The site on this PqqA binding protein from Alphaproteobacteria poses a mixed chemical problem: greasy side chains lie among acidic and basic ones, so a binder must cover nonpolar surface while accommodating charges. The binder here is a nanobody, whose three variable loops are called CDR1, CDR2 and CDR3.

Target: MTAIAAVDTVPAFNRGFRLRHDPVRQAWVVLAPERLFLLDEPAVEILKLVDGVRSVPAIVDALAIRYDAPREAIAADVEAMLRDLADKGAIRL

Starting nanobody: QLQLVESGGGLVQAGGSMRLSCAASRNIRTWSLGWHRQAPGKQRELVAKILLAIPSYADSVKGRFTISRDNTKNTVYLQMNSLKVEDTAVYYCAAERQMDAEVYWGQGTQVTVSS

In silico complex, binder last:
Amino acid sequence: MTAIAAVDTVPAFNRGFRLRHDPVRQAWVVLAPERLFLLDEPAVEILKLVDGVRSVPAIVDALAIRYDAPREAIAADVEAMLRDLADKGAIRL
Amino acid sequence: QLQLVESGGGLVQAGGSMRLSCAASRNIRTWSLGWHRQAPGKQRELVAKILLAIPSYADSVKGRFTISRDNTKNTVYLQMNSLKVEDTAVYYCAAERQMDAEVYWGQGTQVTVSS
Repeated sequence: MTAIAAVDTVPAFNRGFRLRHDPVRQAWVVLAPERLFLLDEPAVEILKLVDGVRSVPAIVDALAIRYDAPREAIAADVEAMLRDLADKGAIRL
Repeated sequence: QLQLVESGGGLVQAGGSMRLSCAASRNIRTWSLGWHRQAPGKQRELVAKILLAIPSYADSVKGRFTISRDNTKNTVYLQMNSLKVEDTAVYYCAAERQMDAEVYWGQGTQVTVSS
């Protein structure tokens, strides 16, 4: 069944990383200490919900309402994306 | 390193359907996956892209093409319906991770639509 760590986890951006709308590019980016990263729209929607308050299940619930897709599929994808971003140092879990 | 291998191309009559596949050599769950095409004498253009469960399409193929993926097979698909002669091109699979500048490409598969 669902891991207890996933229920309690509240992701947040690490120092020096933030989500920002870039008006020149007319796109959302992640600003990092030495560069910025362009993101595809679904990744932007996930990262908009990374606010240091919402748990991973709460992020999944919000996305499942917005995108008419099975919650299980959204949960698996969100968890994988968040872990990848944590491994890259952008967020902490 | 990621390897991408396209398959499913060939000859089809206008109005017909065809499905392209692109098999990845490793797990691509969090990757942005896409199909591009290049017709003779034209620049390569994006056809469809998918990240997570969310697809997007070029205007010229919207309503006719469907991108999907099967994460258990590390494979992305392009279902092409109502094909037109102008859809004739070499179709390339592309993959990139979020927050990574490198794009990985397949070698391409020819799609030829005859009238």

All structures and shifts in binding come from a computational model that judges predicted interfaces, and none is measured. Numbering is sequential along each chain and follows no antibody scheme. Changed residues always belong to the nanobody, and each variant is compared with the parent sequence, the best design so far.

Problem: What follows from asparagine in place of Leu51 in CDR2, with tyrosine in place of Arg97 in CDR3?

Solution: Predicted affinity falls sharply, and the variant cannot be placed reliably. Leu51 normally rests against target Pro42, Ala43 and Met81, a nonpolar patch that probably suits an amide poorly. The tyrosine may share the blame.

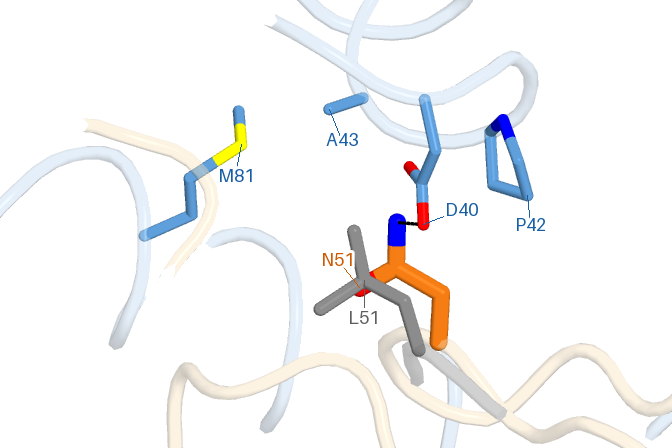
Asparagine (orange) in place of Leu51 (gray), with target Asp40, Pro42, Ala43 and Met81 in blue. Throughout, dashed lines are the polar contacts of just the one model drawn; the text counts only contacts that most of the models share.

Problem: How does the nanobody fare with phenylalanine in place of Ile54 in CDR2 and glutamate in place of Arg97?

Solution: The pair is expected to enhance affinity. Phenylalanine keeps isoleucine's contacts with target Pro42 and Tyr67 and adds Ile46 and Leu63. Glutamate turns a like-charge encounter with target Lys88 into a salt bridge, though it lies near the target's acidic Asp84. Either could help, and both enter the parent sequence.

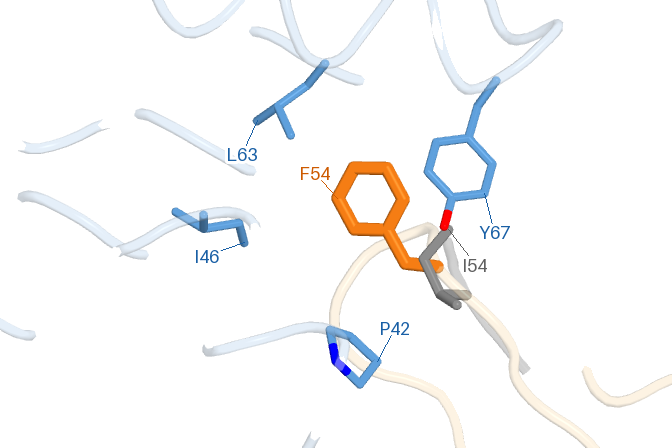
Phenylalanine in place of Ile54, beside target Pro42, Ile46, Leu63 and Tyr67.

Problem: What about tryptophan in place of both Arg29 in CDR1 and Glu97?

Solution: The calculation strongly disfavors this variant and finds no dependable binding arrangement. Arg29 pairs with target Asp77 and Glu97 with target Lys88, so exchanging these salt bridges for bulky neutral rings is a plausible cause.

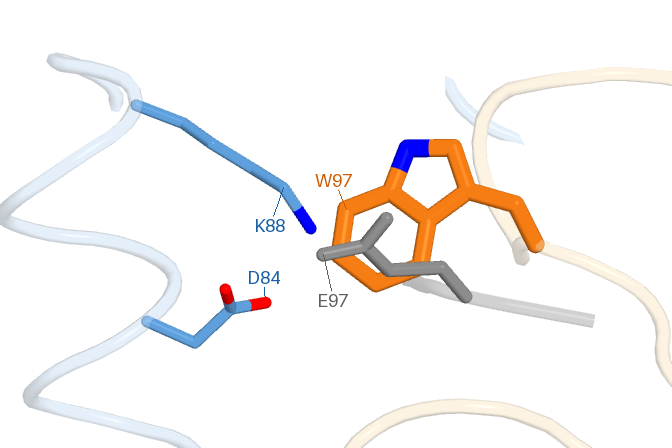
Tryptophan in place of Glu97, near target Asp84 and Lys88.

Problem: What happens with arginine in place of Phe54 and aspartate in place of Ala101 in CDR3?

Solution: Predicted affinity rises. Arginine gives up target Ile46 and Leu63 but still lies against Pro42 and Tyr67, adding a hydrogen bond to that tyrosine and a salt bridge to target Glu45. Where alanine only grazes target Arg35, aspartate forms another salt bridge. Charge pairing probably outweighs the lost packing, and both changes are kept.

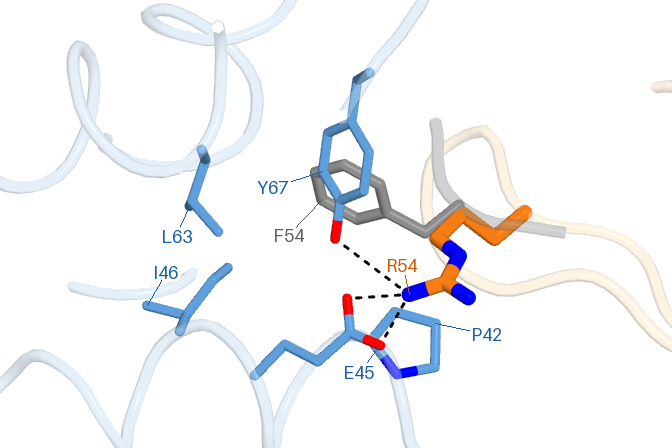
Arginine in place of Phe54, with target Pro42, Glu45 and Tyr67.

Problem: Does valine in place of Leu33 in CDR1 matter?

Solution: The predicted effect is positive, and valine joins the parent sequence. Neither residue touches the target steadily, so direct contacts do not explain the gain. Nanobody Met99 regains a contact with target Val30, which may reflect an indirect adjustment of the loops.

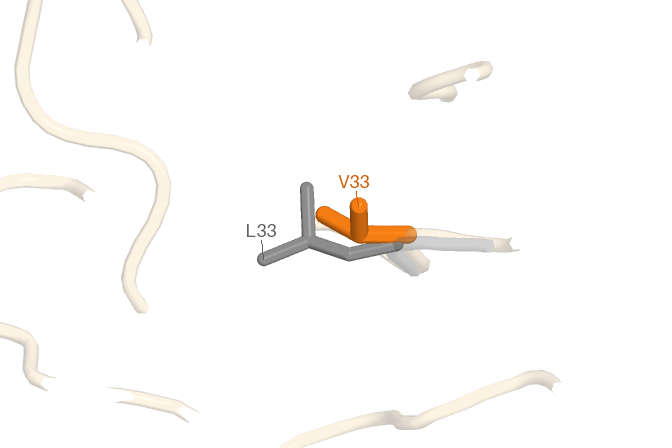
Valine in place of Leu33, with no target residue near enough to draw.

Problem: And valine in place of Leu52 in CDR2?

Solution: This is predicted to be tolerated, with about the same affinity, and the parent sequence stays. Leucine touches target Asp77 and Met81, whereas valine touches Pro42, Ile46, Asp77 and Val78. Gains and losses elsewhere, including the loss of Arg54's hydrogen bond to target Tyr67, seem to balance out.

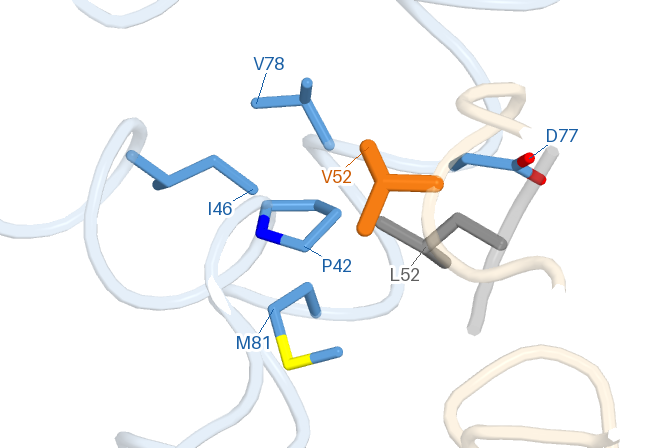
Valine in place of Leu52, among target Pro42, Ile46, Asp77, Val78 and Met81.

Problem: What comes of tyrosine in place of both Ser32 in CDR1 and Gln98 in CDR3?

Solution: The pair is predicted to be very damaging, and no trustworthy complex emerges. Ser32 normally hydrogen-bonds to target Asp40, and Gln98 to that residue's backbone. Two large rings probably crowd this shared space.

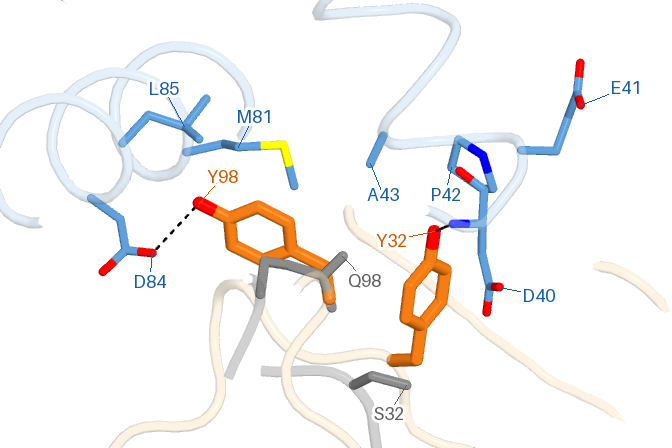
Tyrosine in place of Ser32 and Gln98, around target Asp40, Ala43 and Met81.

Problem: At the same positions, how do asparagine in place of Ser32 and isoleucine in place of Gln98 perform?

Solution: They are expected to reduce affinity. Asparagine preserves the hydrogen bond to target Asp40. Isoleucine leans on target Met81 and Leu85, but the hydrogen bonds from position 98 to target Asp40 and Lys88 disappear, and nanobody Leu51 loses some packing. Either change could be responsible.

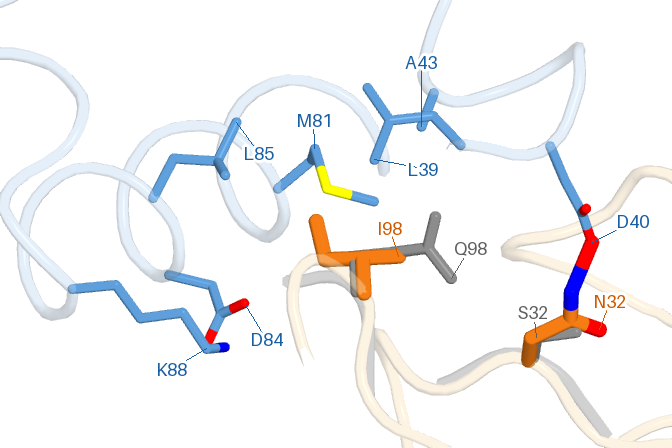
Asparagine in place of Ser32 and isoleucine in place of Gln98, with target Asp40, Met81, Leu85 and Lys88.

Problem: What is the effect of valine in place of Ala53 in CDR2, with tyrosine in place of Asp101?

Solution: The predicted effect is negative. Valine gains packing against target Tyr67 and Ala69 and a backbone hydrogen bond to Asp77, while tyrosine reaches target Leu36 and Leu38. These additions apparently fail to repay the lost salt bridge to target Arg35 and the reduced packing of nanobody Leu51.

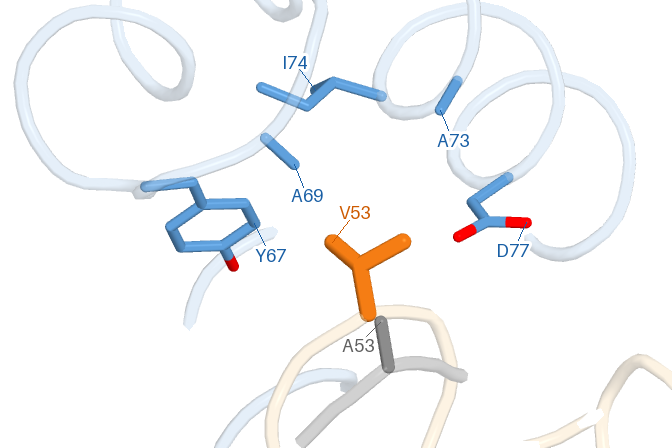
Valine in place of Ala53, near target Tyr67, Ala69 and Asp77.

Problem: How does CDR2 respond to tyrosine in place of Leu51 and aspartate in place of Leu52?

Solution: Predicted affinity drops steeply, leaving the binding geometry uncertain. Both leucines normally touch target Met81. Tyrosine may be too large here, and aspartate would bring a negative charge next to target Asp77.

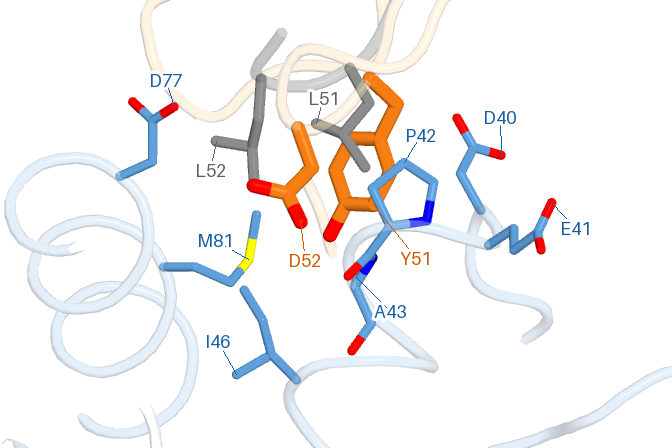
Tyrosine in place of Leu51 and aspartate in place of Leu52, overlaid on the parent's pose near target Pro42, Asp77 and Met81.

Problem: What does glycine in place of both Lys49 and Arg54 in CDR2 do?

Solution: It is expected to reduce affinity greatly, and the model settles on no convincing fit. The side chains that form salt bridges with target Asp40 and Glu45, respectively, are gone, and the glycines may also loosen the loop.

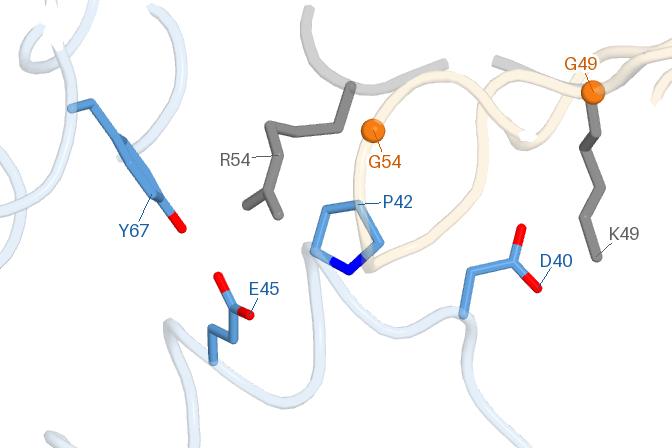
Glycine in place of Lys49 and Arg54, overlaid on the parent's pose beside target Asp40, Glu45 and Tyr67.

Problem: What results from asparagine in place of Asp101?

Solution: The change is disfavored by the calculation. Asparagine has nearly the shape of aspartate but no charge, and the salt bridge with target Arg35 dwindles to a glancing contact. Since this change stands alone, it suggests that the charge itself is valuable.

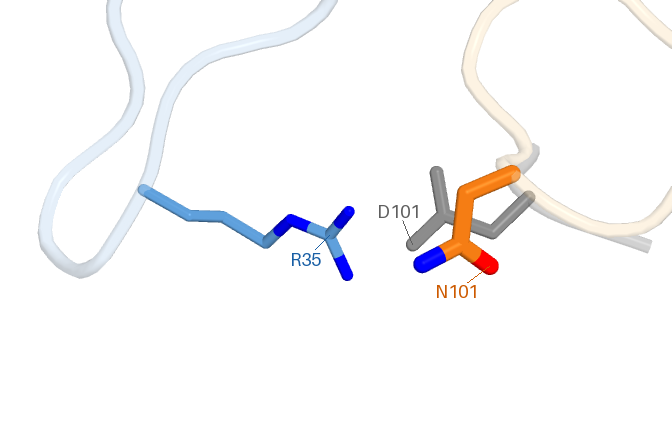
Asparagine in place of Asp101, next to target Arg35.

Problem: How does glutamate in place of Ser32 compare?

Solution: The predicted effect is strongly negative. A hydrogen bond to target Asp40 gives way to one acid pressed against another. Nanobody Lys49 also loses its salt bridge to that aspartate, and Leu51 sheds contacts, so repulsion and added bulk appear to disturb the neighbors too.

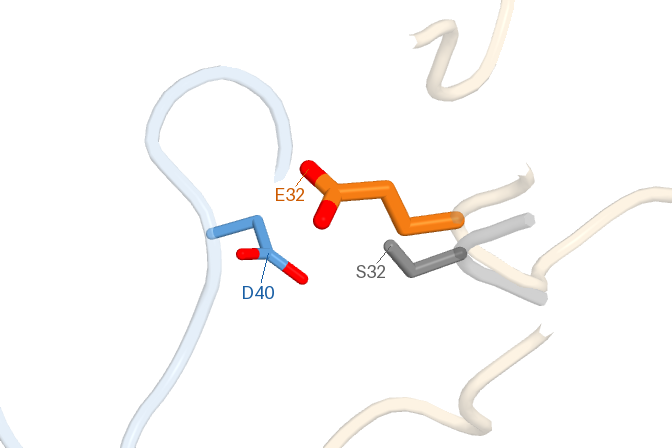
Glutamate in place of Ser32, beside target Asp40.

Problem: What about lysine in place of Ser32, with tryptophan in place of Met99 in CDR3?

Solution: This variant is heavily disfavored by the calculation, with no reliable structure to inspect. Lysine could attract target Asp40 but may be too long. Tryptophan may overfill the target pocket that methionine occupies, formed by Phe17, Val30, Phe37, Leu39, Leu85 and Ala90. The two effects cannot be separated.

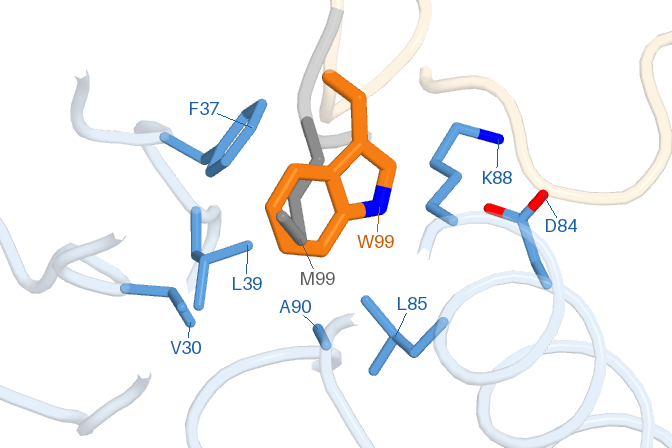
Tryptophan in place of Met99, among target Val30, Phe37, Leu39, Leu85 and Ala90.

Problem: Does phenylalanine in place of Leu51 make a difference?

Solution: Predicted affinity falls. The ring meets the same target residues as leucine: Asp40, Pro42, Ala43 and Met81. However, nanobody Thr30 and Gln98 both lose touch with that methionine, suggesting that the larger side chain displaces its neighbors.

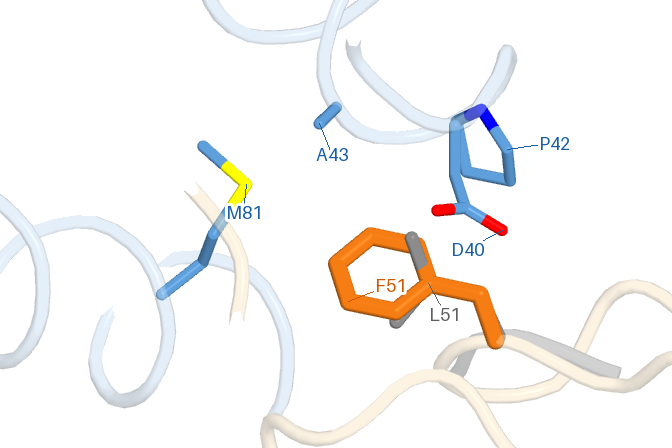
Phenylalanine in place of Leu51, against target Asp40, Pro42, Ala43 and Met81.

Problem: What happens with glycine in place of Arg29 and serine in place of Gln98?

Solution: The combination is predicted to be severely damaging, and its placement on the target is unresolved. Glycine cannot form the salt bridge with target Asp77, and serine is probably too short to cover target Ala43 and Met81. Neither loss is tested alone.

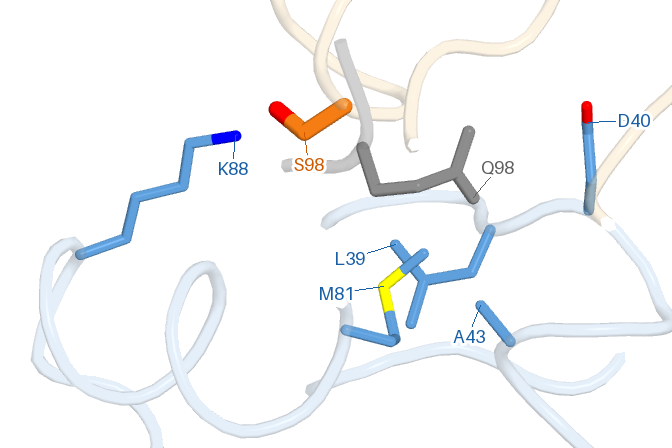
Serine in place of Gln98, overlaid on the parent's pose near target Asp40, Ala43, Met81 and Lys88.

Problem: How does CDR3 respond to isoleucine in place of Gln98 and tryptophan in place of Asp100?

Solution: A large fall in affinity is expected. Tryptophan lies against target Phe37 and Lys88, where aspartate only brushes the former. Yet position 98 again loses its hydrogen bonds, and Arg54 loses its bond to target Tyr67. The added nonpolar contact seems a poor substitute, though the ring may itself be disruptive.

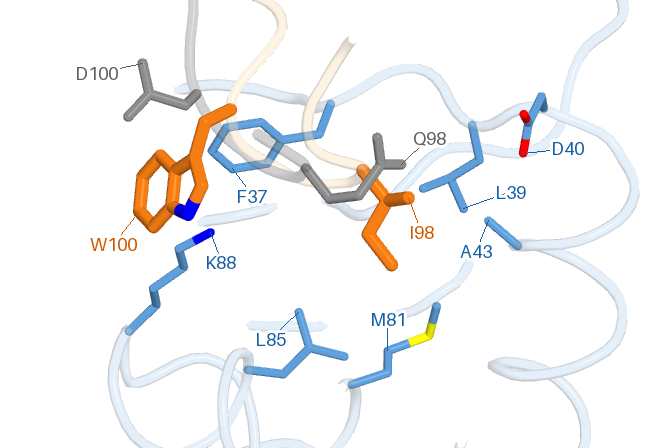
Isoleucine in place of Gln98 and tryptophan in place of Asp100, with target Phe37, Asp40, Met81 and Lys88.

Problem: What follows from threonine in place of Gln98 and leucine in place of Met99?

Solution: Predicted affinity is essentially unchanged, so the parent sequence stands. Threonine loses the bond to target Asp40 but touches target Leu85 and keeps the backbone hydrogen bond to Lys88. Leucine stays in the pocket, against target Val30, Phe37 and Leu85. These retained features may suffice despite the sparser contacts.

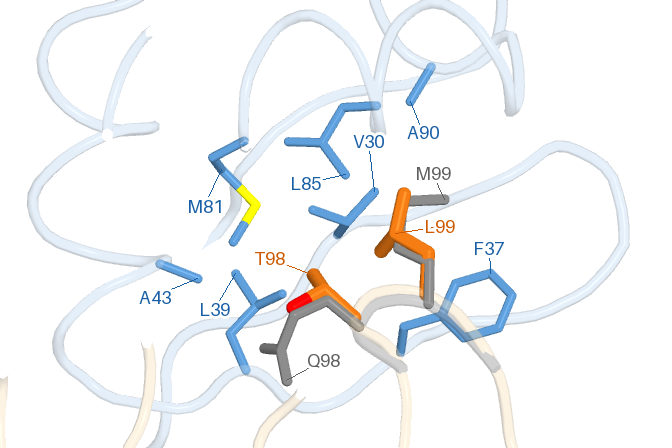
Threonine in place of Gln98 and leucine in place of Met99, with target Val30, Phe37 and Leu85.

The best design overall has valine in place of Leu33, arginine in place of Ile54, glutamate in place of Arg97 and aspartate in place of Ala101. Its predicted affinity is far higher than that of the starting nanobody, and its interface is modelled with confidence.

Best design: QLQLVESGGGLVQAGGSMRLSCAASRNIRTWSVGWHRQAPGKQRELVAKILLARPSYADSVKGRFTISRDNTKNTVYLQMNSLKVEDTAVYYCAAEEQMDDEVYWGQGTQVTVSS

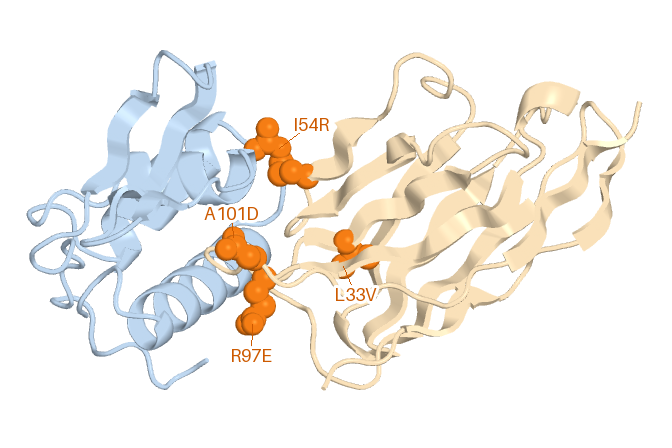
The whole complex, with the target pale blue, the nanobody pale orange and the side chains that differ from the start as orange spheres.

For this target, the predictions favor well-fitted nonpolar side chains surrounded by complementary charges. On the nanobody, position 51 prefers leucine over target Pro42, Ala43 and Met81, and position 52 accepts leucine or valine. Methionine at 99 fills the pocket around target Phe37 and Leu85, with leucine tolerated alongside Thr98. Position 98 does best with a polar residue that keeps the backbone bond to target Lys88, and valine is favored at 33, apparently indirectly.

The favored charge pattern sets nanobody Arg29, Lys49 and Arg54 against target Asp77, Asp40 and Glu45, and nanobody Glu97 and Asp101 against target Lys88 and Arg35. Of these, only Asp101 is tested by a single change. Small, neutral Ser32 completes the hydrogen bonding around target Asp40. The predictions argue against an acid at position 32, against removing the salt bridges, and against aromatic bulk at 51 and probably at 32, 98 and 99.